The target was a Fis family transcriptional regulator.

Target sequence: MKPRKIVARSKFDLLPLPAADRDRISLECHLALCTLQAGQGDRHTLVGLTHALVAAYFLLEAGVEDGPESRDTFTAAQEAINQCDSGAIVDGRCAPATATSTAAIGGLLALYDRQLRRAPRSTVAQVVGQVDAYWRKSGGATSEGESRAARAGA

Starting nanobody binder, numbered sequentially along the chain: EVQLVESGGGLVQAGGSLRLFCAASGFEDRFYAMAWLRQAPGKRREWVAYINFIGYTKYADSVRDRFTISRDNAKNTVSLQMNSLKPEDTAIYFCAAVYTSPVLGVPREEDFDHWGQGTQVTVSS

Backbone model:
Amino acid sequence: MKPRKIVARSKFDLLPLPAADRDRISLECHLALCTLQAGQGDRHTLVGLTHALVAAYFLLEAGVEDGPESRDTFTAAQEAINQCDSGAIVDGRCAPATATSTAAIGGLLALYDRQLRRAPRSTVAQVVGQVDAYWRKSGGATSEGESRAARAGA
Amino acid sequence: EVQLVESGGGLVQAGGSLRLFCAASGFEDRFYAMAWLRQAPGKRREWVAYINFIGYTKYADSVRDRFTISRDNAKNTVSLQMNSLKPEDTAIYFCAAVYTSPVLGVPREEDFDHWGQGTQVTVSS
């Protein structure tokens, strides 16, 4: 268990996450997209990409890479994820990402990569807390729970 | 406590336009989704338009291209611009809200946690 760092956090709190951590997050997200492209995605794949979308959105709201084109990126990615989810689930697999869906989700992940290179780690910590709180309130599809729609059945 | 208050309803001629507003208060934060639903006389309540906190929107097929939902997070309001109104759009219009994941799509009627009192829209020929 890590001790509280109220005093010791000033300098490192302004630095981005270590590159190894950023690279791990980026690899996980981009592998999820590749899995969708290959027709091997499932609901867990979509939940992971949605988690990245929500995290990136909270970073945007915190002022990291905020801009008009950045906001359009989020709605395009949301549409792409929903289109993969709304397709027929066959043998536990969601619909493969189309070229358009791949470009939309790829654009989100590129934005998220840029955000993580710039965001102070204290901002990332705040965002992680916000993402956790949001998913808990939504009954959402985190590793800890299923979506409200899935919990309620078909 | 959460409260949703609709306004802007009224009587309008077919082909006309109307703008509904929903003012939200009492939410702990702004990370909730909002929807408009409507209930025509003798009919089941049906979903009309949806907007989540990210700004993603969806519309029922019957109103797509005629209605536009929008959200002002600073004022905690959601509006529904209704153009090219038809007599079959006559209904009581309700706003509703819920915390939900963006991946859930549009929540079912029973999944909405908070509801307004409704505002009447009447479209005459």

All structures and effects on binding described here came from computation, not from measurement.

In trial 1, F53→Y in the binder's CDR2 was predicted to weaken binding. F53 had nestled against the target's aromatic Y57, F58 and Y134, with a backbone hydrogen bond to Y57. Tyrosine kept only the packing against Y57. The binder also moved, and its P102 lost hold of target V54, Q78 and Y134. Tyrosine differs from phenylalanine only by a hydroxyl, so this largely nonpolar patch probably had no good place for the added polar group. The starting design remained the running best.

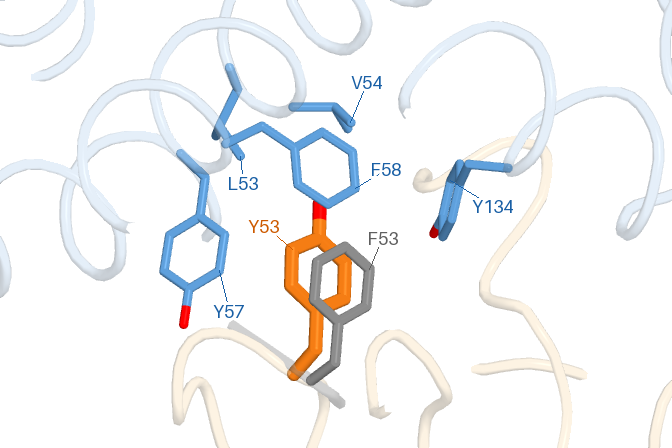
F53→Y, with the old side chain in gray, the new one in orange, and target L53, V54, Y57, F58 and Y134 in blue. Only one of the repeated predictions is pictured each time, with dashes for its possible hydrogen bonds; the text goes by what most predictions agree on, which may be fewer bonds.

For trial 2, our model suggested that S101→I in CDR3 enhanced recognition of the target. Both serine and isoleucine lay against target W135, so no new partner accounted for the gain. A plausible reading was that a branched hydrocarbon suited the broad tryptophan ring better than a small polar side chain did. The mutation was carried forward in the new running best.

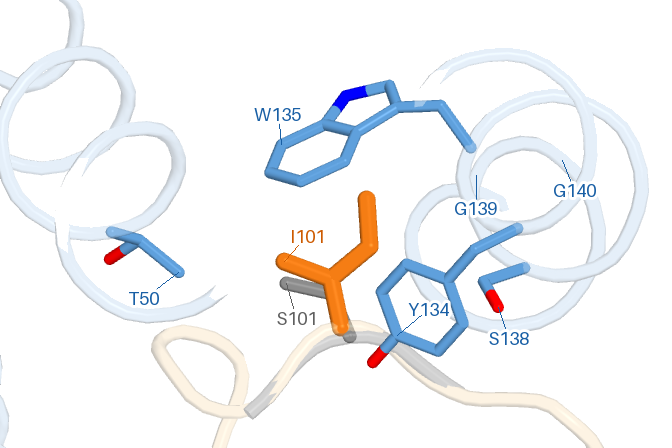
S101→I, shown with target T50, Y134, W135 and S138.

In trial 3, our calculations indicated that P102→F in CDR3 disfavored complex formation. Proline had rested against target V54 and Y134 while its backbone hydrogen-bonded to Q78. Phenylalanine only grazed target R43 and Y134, and the binder changed position. A new backbone hydrogen bond from binder I101 to target Y134 apparently did not make up the difference, and proline stayed.

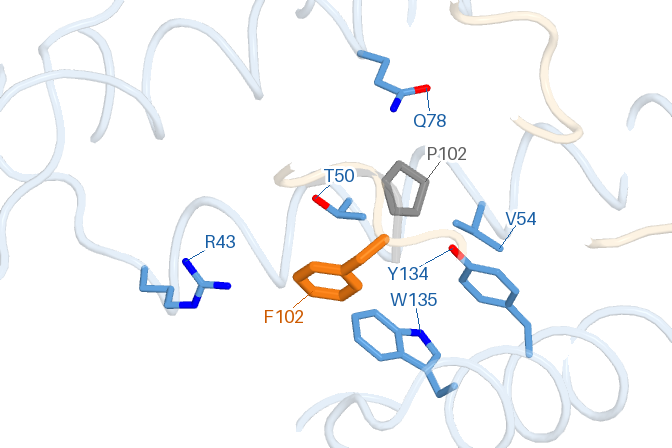
P102→F among target R43, V54, Q78 and Y134.

Carrying Y56→N in CDR2, the binder of trial 4 was expected to attach far less firmly. The tyrosine had done two jobs, packing against target Q78 and E79 and hydrogen-bonding to E79 and N82. Asparagine retained only the contact with Q78. Its amide can form hydrogen bonds, but it probably could not reach these partners in a suitable orientation. A backbone hydrogen bond gained between binder D111 and target R148 did not rescue the variant.

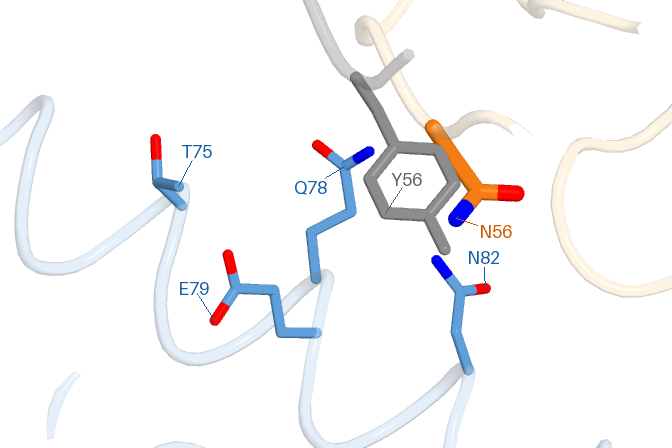
Y56→N beside target T75, Q78, E79 and N82.

The P102→V variant of trial 5 was dropped, as it was predicted to bind worse than the running best. Valine merely brushed target Q78, N82 and Y134, reproducing neither proline's packing nor its backbone hydrogen bond. The two residues are similar in size, but valine lacks the ring that constrains the backbone. It seemed to give up proline's fit without earning contacts elsewhere in return.

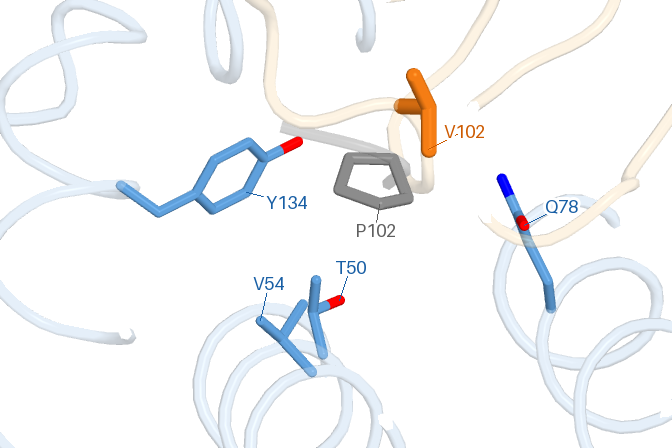
P102→V, shown with target T50, V54, Q78 and Y134.

In trial 6, computed binding strength for the CDR3 mutation D111→L was far lower than for the running best. Aspartate had no persistent target contact in that design, and leucine only skimmed target R148 and R151, so the contacts did not explain so large a loss. A negative charge near these arginines may have helped at a distance, or the aspartate may have supported the shape of its own loop.

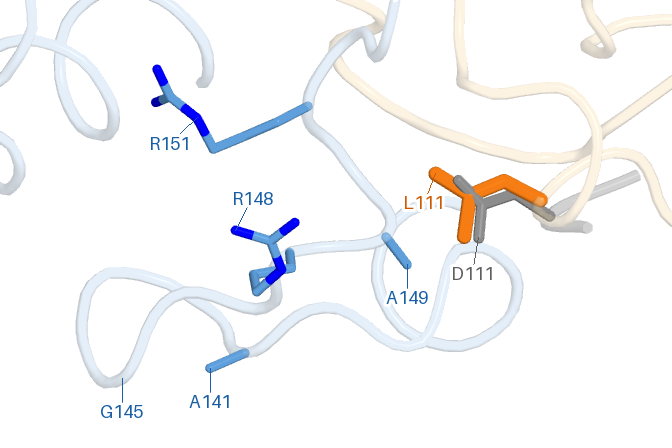
D111→L near target G145, R148, A149 and R151.

Y99→G, the CDR3 mutation of trial 7, weakened predicted binding. Tyrosine had leaned on target K137 and S138, whereas glycine, with no side chain, scarcely met target Y134. The binder settled differently: its Y32 picked up target Y134, its F53 traded Y134 for target V54, and its R108 came close to the similarly charged target R43. The tyrosine ring may therefore have helped to set the binder's position, and it was retained.

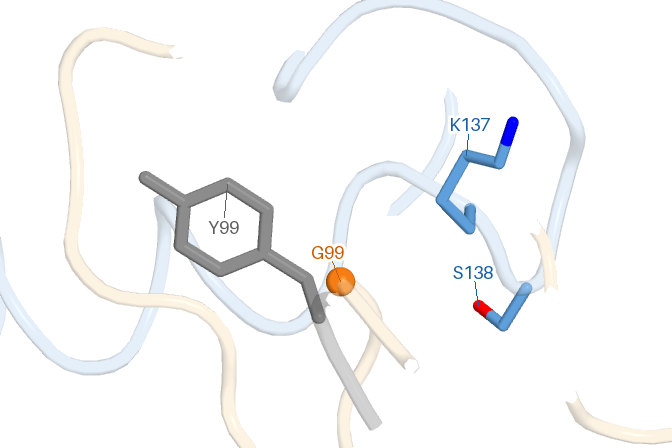
Y99→G beside target K137 and S138.

Our model suggested that Y56→S, in trial 8, hindered recognition of the target. Serine kept the contact with target Q78 and a hydrogen bond to E79, but gave up the packing against E79 and the bond to N82. The loss was less severe than with asparagine, perhaps because the serine hydroxyl preserved part of tyrosine's polar role.

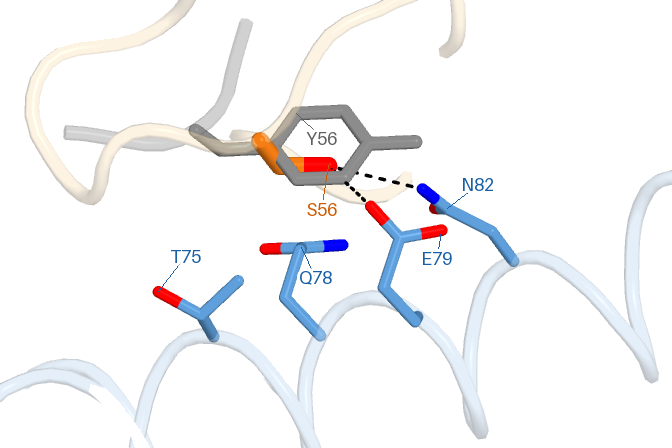
Y56→S, shown with target T75, Q78, E79 and N82.

For trial 9, our calculations indicated that F53→W strongly disfavored complex formation. Tryptophan still lay against target Y57 and F58 and also reached V54, but the contact with Y134 and the backbone hydrogen bond to Y57 disappeared. Taken with the tyrosine result, this suggested that aromatic character alone was not enough. Both larger side chains lost target Y134, as though the site closely matched the shape of phenylalanine.

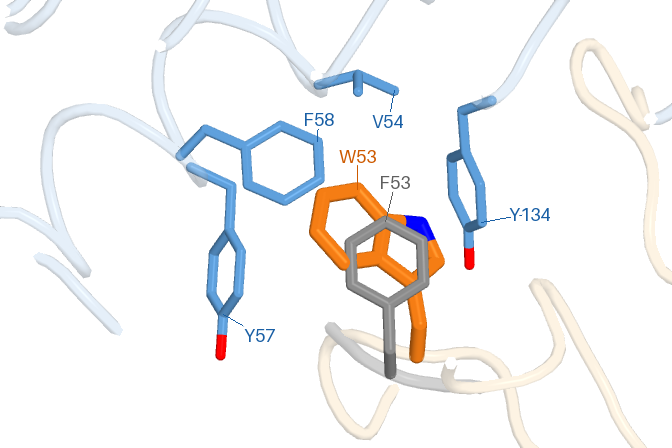
F53→W among target V54, Y57, F58 and Y134.

With Y56→A in trial 10, the binder was predicted to hold the target much less firmly. Alanine's methyl group touched target Q78 but could offer no hydrogen bond to E79 or N82. Alanine and asparagine had both lost the bond to E79, and both fared worse than serine, which kept it. That pattern pointed to this bond as a valuable part of tyrosine's contribution.

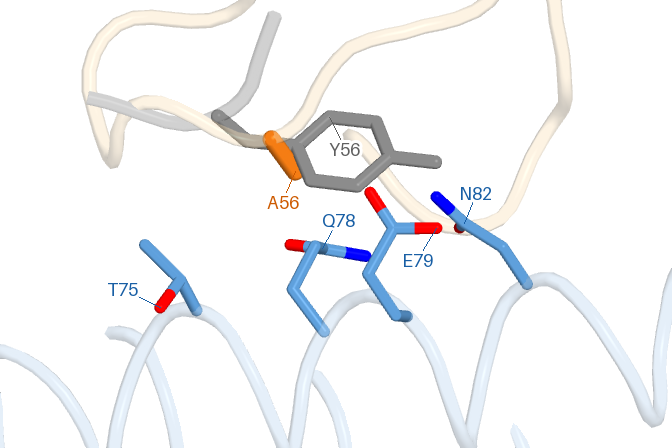
Y56→A near target T75, Q78, E79 and N82.

The N52→D variant in CDR2, trial 11, was set aside for poorer modelled binding. Asparagine had hydrogen-bonded to target Q78, while aspartate made only a glancing contact with it. The mutation preserved size but exchanged an amide for a carboxylate, which cannot donate a hydrogen bond and is costlier to remove from water. Either property could have contributed.

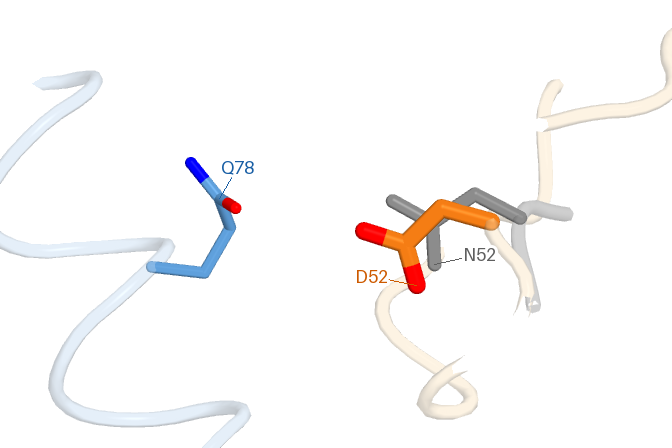
N52→D beside target Q78.

In trial 12, predicted binding strength for N52→T was lower than for the running best. Threonine formed no lasting contact with the target, so the hydrogen bond to Q78 was again missing. Since a neutral replacement also fell short, charge could not be the common explanation. The reach and geometry of the asparagine amide more likely mattered.

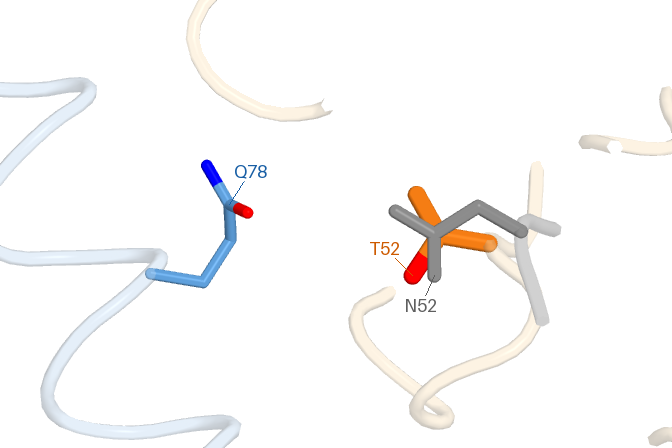
N52→T, shown with target Q78.

In trial 13, Y99→N was computed to weaken binding greatly. In place of tyrosine's packing against target K137 and S138, asparagine hardly reached K137. The binder shifted, separating its I54 from target F74 and its I101 from target W135. Both replacements of Y99 had thus disturbed other parts of the interface, consistent with a role for the ring in positioning the binder.

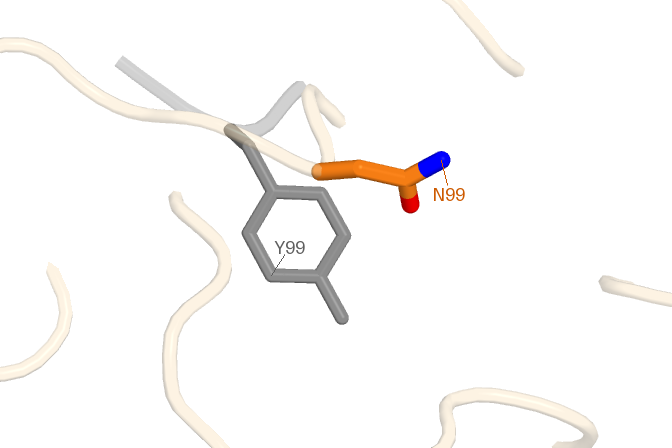
Y99→N, with the old binder laid onto the new pose and no target residue drawn.

For trial 14, our model suggested that D29→N in CDR1 impaired recognition of the target. Aspartate had formed a salt bridge with target K137, which the neutral asparagine only brushed. Binder I54 also lost its contact with target F74. Because the two side chains are nearly the same shape, the missing negative charge was the likeliest cause, and D29 was kept.

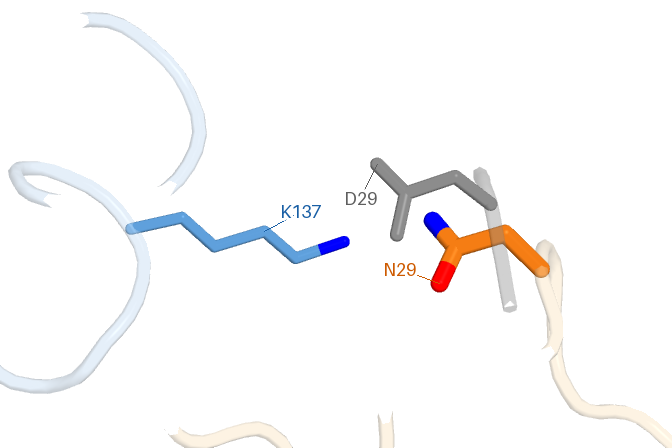
D29→N beside target K137.

In trial 15, our calculations indicated that P102→R favored complex formation. Arginine itself only grazed target T50, giving up proline's contacts with V54, Q78 and Y134. However, the binder adopted a new position in which its Y50 hydrogen-bonded to target N82, its T100 met target S138, and its V103 packed against target L46. Phenylalanine and valine had also surrendered proline's contacts, but without these gains, so the benefit probably came from the rearrangement. This variant, which still carried S101→I, became the running best.

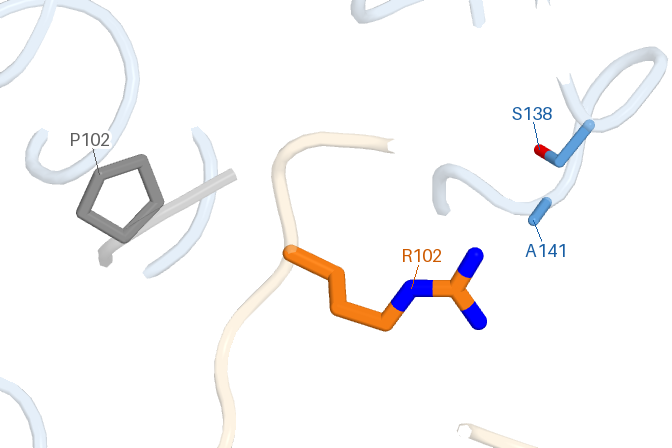
P102→R, with the old binder laid onto the new pose and target S138 and A141 drawn.

Carrying T100→R in CDR3, the binder of trial 16 was expected to attach about as firmly as the running best. Arginine lay against target K137 and S138, just as threonine had. Binder V103 gained a backbone hydrogen bond to target R43, while binder D29 lost its salt bridge to target K137. These changes may have roughly cancelled, and the mutation was not carried forward.

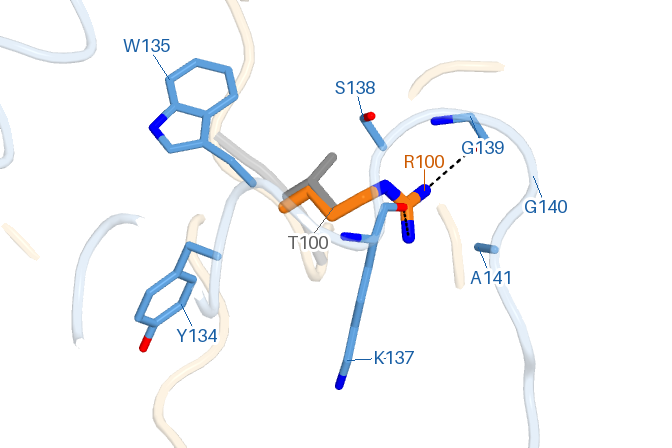
T100→R among target Y134, W135, K137 and S138.

The best design overall came from trial 15 and combined S101→I with P102→R. It was predicted to bind far better than the starting design, and its interface was modelled with confidence.

Final binder sequence: EVQLVESGGGLVQAGGSLRLFCAASGFEDRFYAMAWLRQAPGKRREWVAYINFIGYTKYADSVRDRFTISRDNAKNTVSLQMNSLKPEDTAIYFCAAVYTIRVLGVPREEDFDHWGQGTQVTVSS

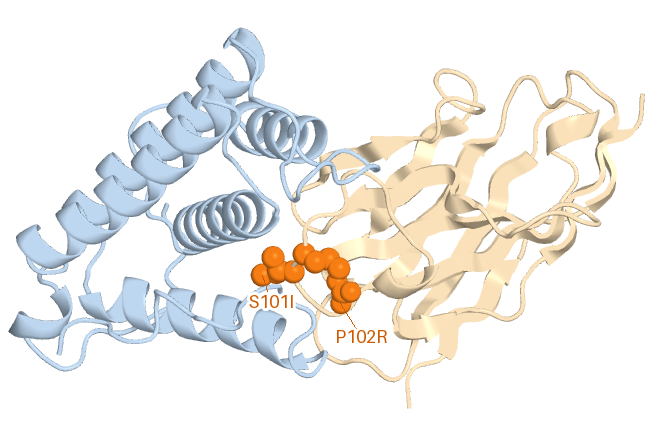
The whole final complex, with the target in pale blue, the binder in pale orange, and the side chains introduced by S101→I and P102→R as orange spheres.

Taken together, the predictions favored a binder whose CDR2 matched both a nonpolar and a polar patch on the target. The nonpolar patch called for phenylalanine at binder position 53, against target V54, Y57, F58 and Y134, with binder I54 packed alongside. The polar patch called for asparagine at 52, bonding to target Q78, and tyrosine at 56, bonding to target E79 and N82. Target K137 was best served by a negative charge at binder position 29 and a tyrosine ring at 99. Binder R30 paired with target E61, although no mutation tested its importance.

Elsewhere in CDR3, the predictions favored hydrophobic isoleucine at 101, which ended up against target V54 and Y134. They also favored arginine at 102, apparently for an arrangement that brought binder V103 onto target L46, while position 100 accepted threonine or arginine about equally. The changes to avoid were larger aromatics at 53, small side chains at 56 or 99, aspartate or threonine at 52, phenylalanine or valine at 102, and the neutral replacements tried at 29 and 111, even though D111 had no steady partner on the target in the final design.